A phenylalanine on a loop lends its aromatic ring to the site, alongside helices bearing aliphatic and basic side chains. The target is a bacterial ACB domain-containing protein, and the binder is a nanobody, numbered sequentially rather than by an antibody scheme. All structures and outcomes are computed, and none has been tested by experiment.

Target: MSDLQARFDQAQIDVKGLSERPANMTLLRLYALYKQGAEGDAHGDKPGFTDIVGRYKFEAWEGLKGTLQDEAKQKYIDLVEELKSGATT

Starting binder, the first working design: EVQLLESGGGEVQPGGSLRLSCAASGFTLSDYSMSWYRQAPGKQREWVSAIMPSGEIDYAESVKGRFTISRDNAKNTLYLQMSSLRAEDTAVYYCAKVDLEESGITGDDHFYWGQGTLVTVKP

Modelled complex:
């Protein structure tokens, strides 16, 4: 397991321990970066409007198309660290 | 704080038109999936239409061709233009914002709801 992968896995644990709930847009960005890091560019069936929440999340993931998996992992880690320090919400 | 204030409801004759407004405050409307729902007496709330941050739009089959969702980002306001209204369109109409409840990986997601505006289509 690479150092980056270990840090990515740890950030996933850390984000669940945040003392304050992140802002909705930050939650959406965390989701998108997680998916891009873990699975690469968006794939599979885009949810229809009968699953509006799922479609909203899928479109955020699609917005990261072309971001390398390792780049997305690093951005995820950075965002979690900013949330832990209070540098962002 | 997040607020959704619906307006524009009222009584209308069959075949008539109304424009509903949903004034949003406490967030940037264009960053979120925004929806219209409606609830007729004795029925469950049902989806009417939604607009995504990308601008993509869809409608329930029962309203396609008659209703148009739009937004004015400068006014932070969502609209539902309703035309060719029928008795079955009588309902309280709600504006809804997607509200992610937990950090990005897990948890239940839900909506923040406005108070609703009543639309009555006369027989």
């Amino acid at each position: 397991m690479s150092d980056l992968q270990a840090r990515f896995d740890q950030a996933q644990i850390d984000v669940k321990g945040l003392s304050e709930r992140p802002a909705n847009m930050t939650l959406l960005r965390l989701y998108a970066l997680y998916k891009q890091g873990a699975e690469g560019d968006a794939h599979g069936d885009k949810p229809g409007f009968t699953d509006i929440v799922g479609r909203y999340k899928f479109e955020a993931w699609e917005g990261l198309k072309g971001t390398l998996q390792d780049e997305a992992k690093q951005k995820y880690i950075d965002l979690v660290e900013e949330l832990k320090s209070g540098a962002t919400t | 704080e997040v607020q959704l204030l619906e307006s524009g409801g009222g009584e209308v004759q069959p075949g008539g038109s109304l424009r509903l407004s949903c004034a949003a405050s406490g967030f940037t409307l264009s960053d979120y999936s925004m929806s219209w729902y409606r609830q007729a007496p004795g029925k469950q709330r049902e989806w009417v239409s939604a607009i995504m941050p990308s601008g993509e739009i869809d409608y329930a089959e029962s309203v396609k061709g008659r209703f148009t969702i739009s937004r004015d980002n400068a006014k932070n306001t969502l609209y539902l233009q309703m035309s060719s209204l029928r008795a079955e369109d009588t309902a309280v109409y709600y504006c809804a914002k997607v509200d992610l409840e937990e950090s990005g990986i897990t948890g239940d997601d839900h909506f923040y709801w406005g108070q609703g505006t009543l639309v009555t289509v006369k027989p």

## Candidate 1: L100Y

The L100Y variant is predicted to engage the target far less strongly than the working design. In CDR3, Leu100 rests against target Leu27, Leu28 and Tyr56, while its backbone hydrogen-bonds to target Arg21 and Asn24. Tyrosine yields no reliable pose, perhaps because its ring fits poorly between these helical residues.

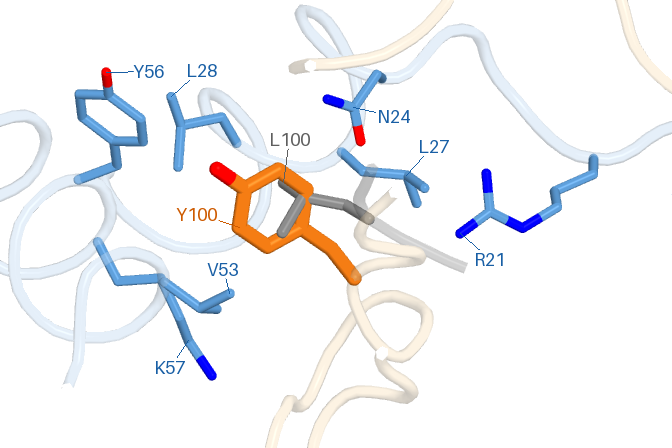
L100Y, old side chain gray and new orange, with target residues including Leu27, Leu28 and Tyr56 in blue. These views use one predicted model apiece and draw its polar contacts as dashes; the text goes by what most predictions agree on, which may be fewer bonds.

## Candidate 2: D31Q

Carrying D31Q, the binder falls far below the working design in predicted binding. Asp31 of CDR1 touches target Met25 and makes a backbone hydrogen bond to target Tyr56. The variant cannot be placed confidently, so whether length or charge matters is unclear.

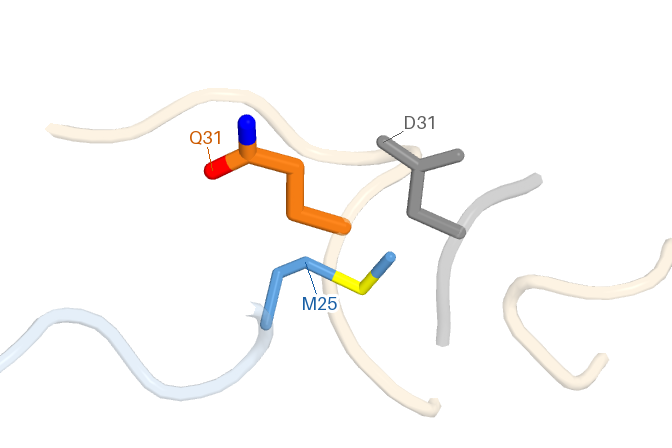
D31Q beside target Met25.

## Candidate 3: S33P, L100D, S103A

Following S33P, L100D and S103A, the binder is expected to bind about as tightly as the working design. Pro33 in CDR1 keeps target Tyr56 and adds Ile52. Asp100 retains only target Asn24, Ala103 grazes the surface, and binder Asp109 loses its salt bridge to target Lys57. Gains may offset losses; the swaps are not kept.

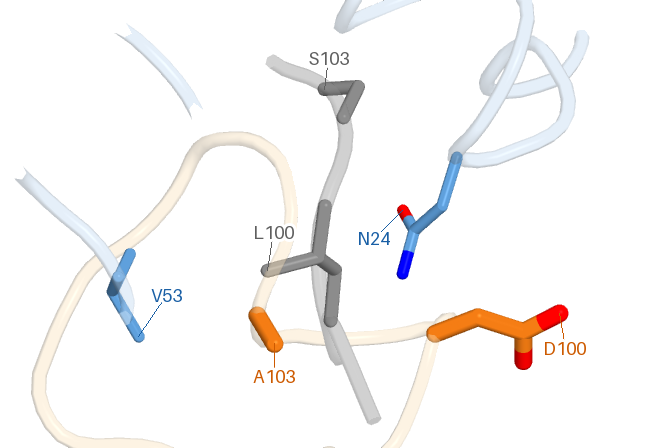
L100D and S103A near target Asn24 and Val53, with the old binder overlaid on the new pose.

## Candidate 4: P53Y, V98W, I105N

Together, P53Y, V98W and I105N are a large predicted regression. Beforehand, CDR2 Pro53 contacts target Tyr56, while in CDR3 Val98 meets target Val53 and Tyr56, and Ile105 meets target Val15. No dependable pose remains. Two new aromatics might crowd Tyr56, but no swap is isolated.

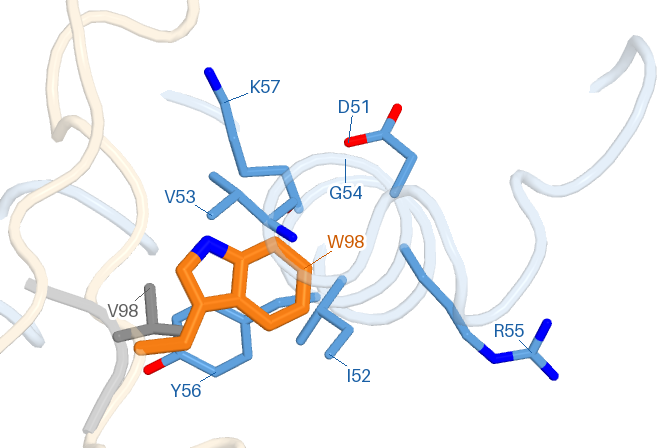
V98W overlaid on the earlier pose, near target Ile52, Val53 and Tyr56.

## Candidate 5: L100I

In the L100I variant, the modelled interaction is weakened. Isoleucine is still hydrophobic but branches nearer the backbone, which may disturb the fit against target Leu27, Leu28 and Tyr56. Without a trustworthy pose, that remains conjecture.

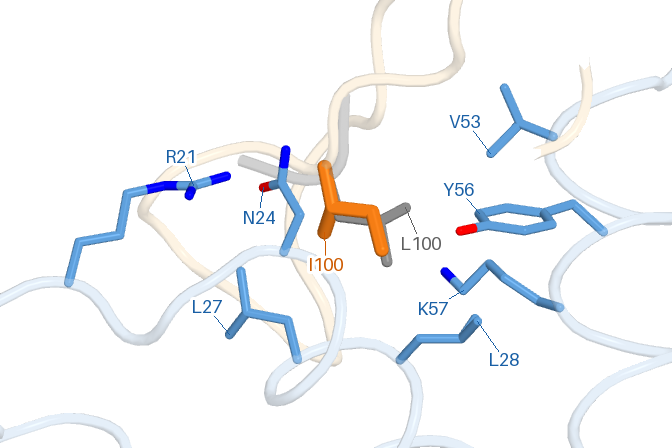
L100I near target Leu27, Leu28 and Tyr56.

## Candidate 6: I105D

The I105D variant shows far better predicted binding and becomes the working design. Ile105 touches target Val15, whereas aspartate finds no steady partner. Binder His110 replaces Asp109 against target Val53, and the salt bridge to target Lys57 disappears. These contacts do not explain the gain.

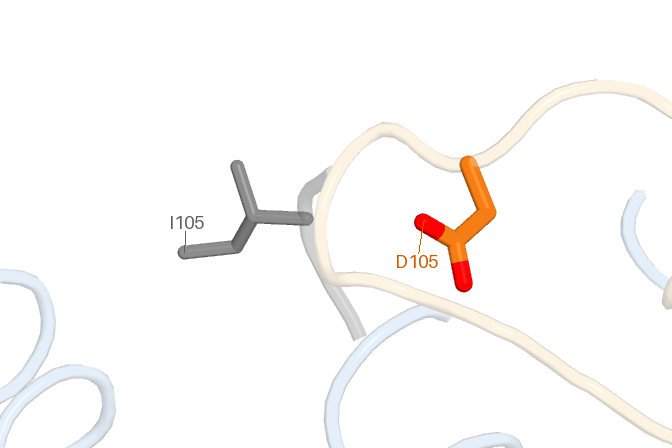
I105D, with the old binder overlaid on the new pose and no target residue close enough to draw.

## Candidate 7: P53D, S54N, V98F

The P53D, S54N and V98F variant is predicted to engage far less strongly than the working design. The binder shifts: positions 53 and 98 leave target Tyr56 for Asn24, with Phe98 also touching target Val53. Position 54 trades a hydrogen bond to target Glu59 for contact with Met25. Abandoning Tyr56 may contribute.

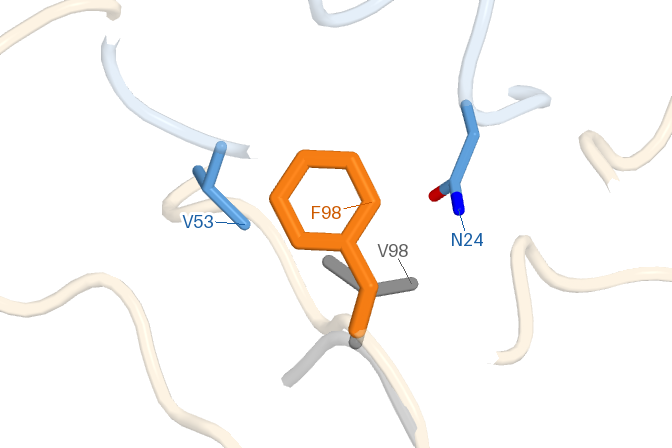
V98F near target Asn24 and Val53, with the old binder overlaid on the new pose.

## Candidate 8: S33P, V98F, G104L

Carrying S33P, V98F and G104L, the binder outperforms the working design in predicted binding, and all three are kept. In a shifted pose, Pro33 and Phe98 both cover target Ile52 and Tyr56, and Phe98 also reaches target Val53. CDR3 Leu104 meets target Asn24, Leu28 and Val53, where glycine had no steady contact. Broader hydrophobic packing plausibly outweighs the lost contacts of binder Asp31.

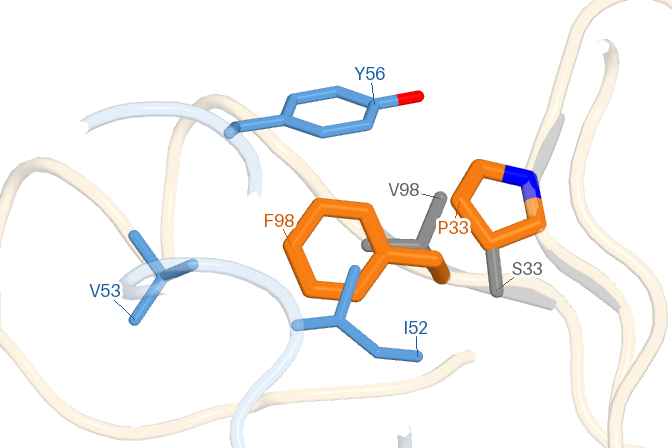
V98F and S33P near target Ile52, Val53 and Tyr56, with the old binder overlaid on the new pose.

## Candidate 9: D108M

Following D108M, the binder is expected to bind far more tightly, and the swap is carried forward. Both side chains at this CDR3 position merely brush target Val53. Elsewhere, binder Glu101 gains a backbone hydrogen bond to target Arg21, and binder Glu56 escapes the like charge of target Glu59, so the benefit may be indirect.

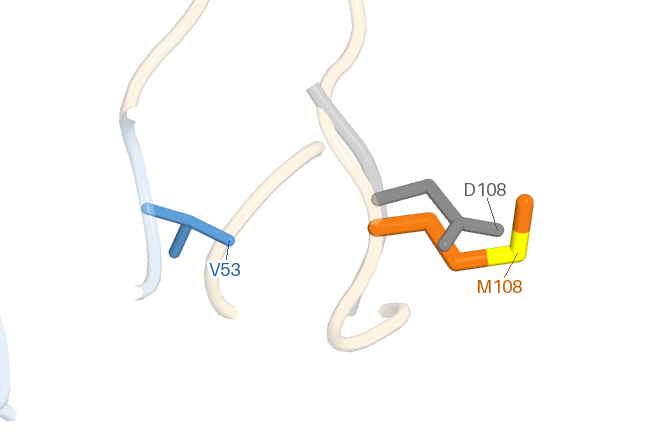
D108M beside target Val53.

## Candidate 10: S103E

S103E is a large predicted step back from the working design. Serine lies against target Val53; glutamate instead forms a salt bridge with target Lys57. The pose moves, parting binder Phe98 from target Tyr56 and binder Trp47 from target Thr50. The new ion pair apparently cannot repay the rearrangement.

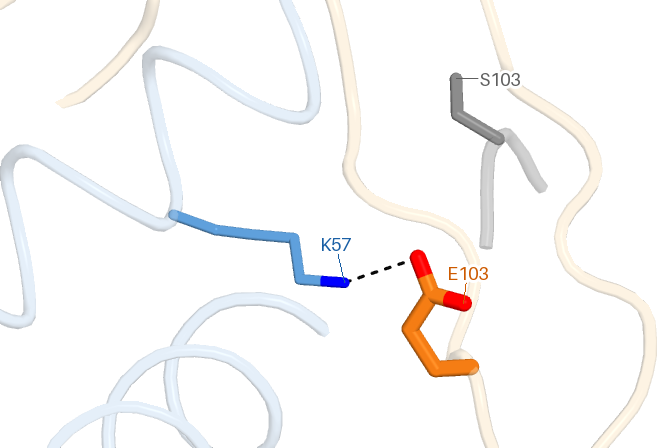
S103E near target Lys57, with the old binder overlaid on the new pose.

## Candidate 11: A50T, E101R, D109Q

With A50T, E101R and D109Q, the modelled interaction is greatly weakened. Position 50 in CDR2 still touches target Phe49. Arg101 keeps its backbone bond to target Arg21 but brings positive charge beside it. Gln109 bonds to the target backbone at Thr50 and Ile52 instead of Ile52 and Val53. Either CDR3 change could be costly.

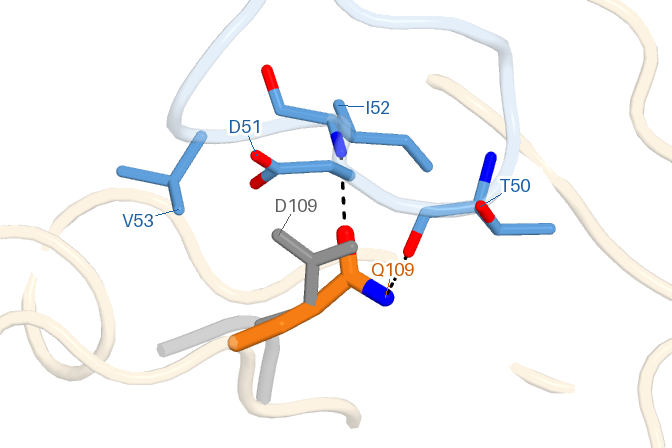
D109Q beside target Thr50, Asp51, Ile52 and Val53.

## Candidate 12: E56S, D58E, S103N

The E56S, D58E and S103N variant shows far poorer predicted binding. In the working design, CDR2 Glu56 and Asp58 contact target Phe49, Glu56 pairs with target Arg55, and Ser103 touches target Val53. Serine cannot form that salt bridge, but with no convincing pose the cause stays open.

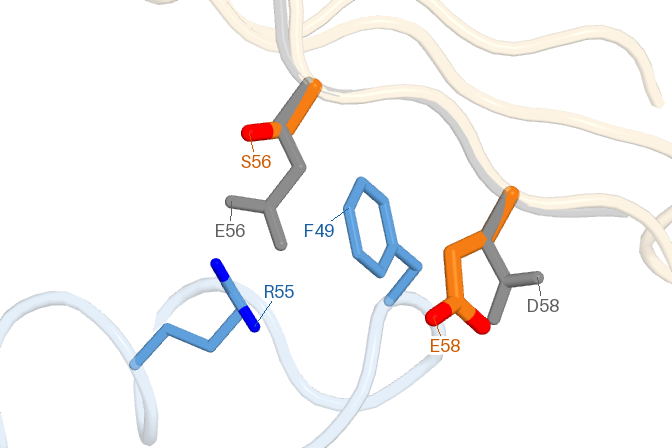
E56S and D58E overlaid on the earlier pose, near target Phe49 and Arg55.

## Candidate 13: L104F

The L104F variant is predicted to hold the target far less strongly. The ring keeps target Leu28 but exchanges Asn24 and Val53 for Leu27 and Tyr31, and binder Ser103 also loses target Val53. Shape seems to matter here beyond hydrophobicity.

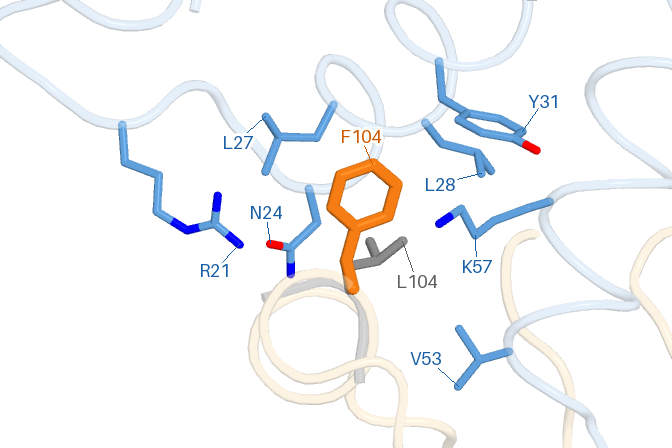
L104F among target Asn24, Leu27, Leu28, Tyr31 and Val53.

## Candidate 14: E101I

Carrying E101I, the binder greatly underperforms the working design in predicted binding. Glu101 lies along target Arg21 and bonds to it through the backbone. Isoleucine gives no credible pose; a branched, nonpolar residue may suit this basic neighbour poorly.

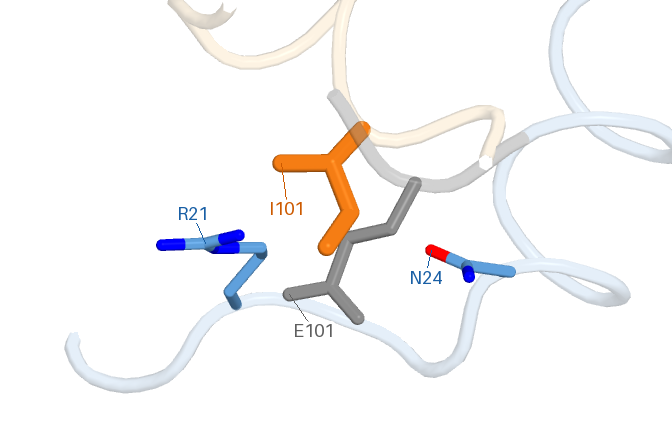
E101I near target Arg21 and Asn24.

## Candidate 15: D109A

Following D109A, binding is expected to be far weaker. Despite the nearby negative charge of target Asp51, binder Asp109 hydrogen-bonds to the backbone of target Ile52 and Val53, where a loop enters a helix. Alanine only skims them, suggesting that those bonds matter more than relieving repulsion.

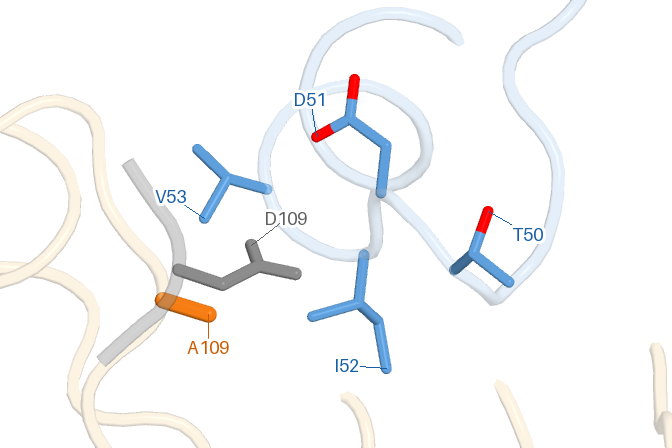
D109A near target Asp51, Ile52 and Val53, with the old binder overlaid on the new pose.

## Candidate 16: D58F

D58F is a large regression in computed binding. Phenylalanine keeps aspartate's contact with target Phe49 and adds Arg55. However, binder Met52 and Glu56 both lose target Phe49, and Met52 loses target Ile52, so the ring may displace its neighbours.

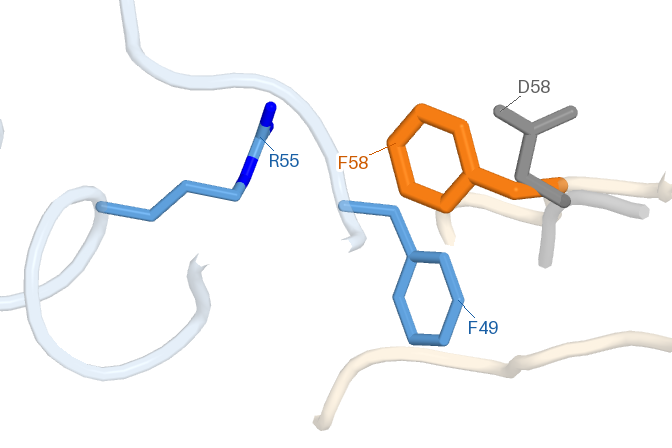
D58F beside target Phe49 and Arg55.

## Candidate 17: D105Q

In the D105Q variant, the modelled interaction is much weakened. By this stage, binder Asp105 lies against target Arg21 in a salt bridge. Neutral glutamine offers only a hydrogen bond, which points to charge pairing as the useful feature.

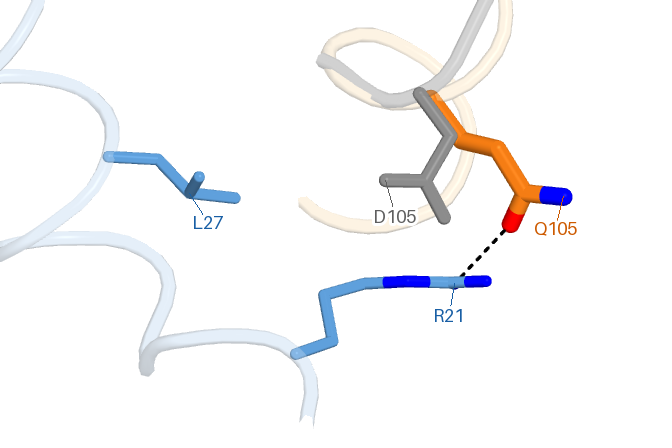
D105Q near target Arg21 and Leu27.

## Candidate 18: D109N

The D109N variant shows far poorer predicted binding. Asparagine keeps the bonds to the backbone of target Ile52 and Val53 and adds Thr50, while binder Leu104 loses target Val53. The contacts hardly explain so large a drop; a carboxylate may better suit the partial positive charge at the start of a helix.

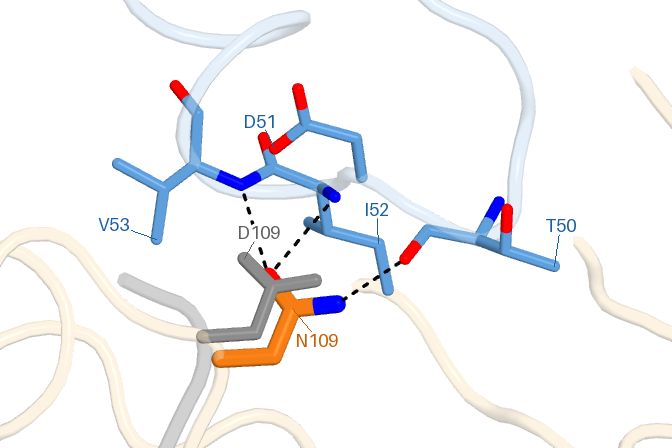
D109N beside target Thr50, Asp51, Ile52 and Val53.

## What the predictions favor

Candidate 9 ranks highest, far above the start in predicted binding, and carries S33P, V98F, G104L, I105D and D108M.

Final binder: EVQLLESGGGEVQPGGSLRLSCAASGFTLSDYPMSWYRQAPGKQREWVSAIMPSGEIDYAESVKGRFTISRDNAKNTLYLQMSSLRAEDTAVYYCAKFDLEESLDTGMDHFYWGQGTLVTVKP

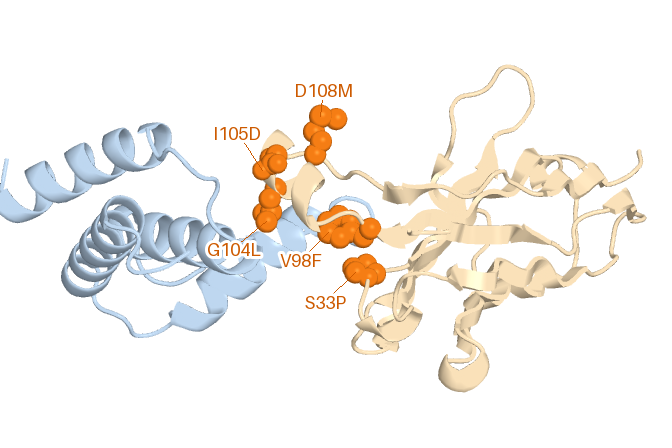
The final complex, target pale blue and binder pale orange, with side chains that differ from the start as orange spheres.

The predictions favor hydrophobic cover over target Ile52, Val53, Tyr56 and Leu28, supplied by binder Pro33, Phe98 and Leu104, which improve the design as a group, alongside Leu100 and Phe111. Binder Trp47, Ala50, Met52, Glu56 and Asp58 surround target Phe49. Acidic binder residues suit the polar features: Glu101 and Asp105 at target Arg21, Glu56 at target Arg55, and Asp109 at the helix start. Methionine is preferred to aspartate at binder position 108, though it makes little contact.

The swaps to avoid in the binder are aromatic rings at 58, 100 or 104, isoleucine at 100, glutamine at 31, glutamate at 103, and loss of the negative charge at 101, 105 or 109. An added contact is not favored for its own sake when existing packing is lost with it.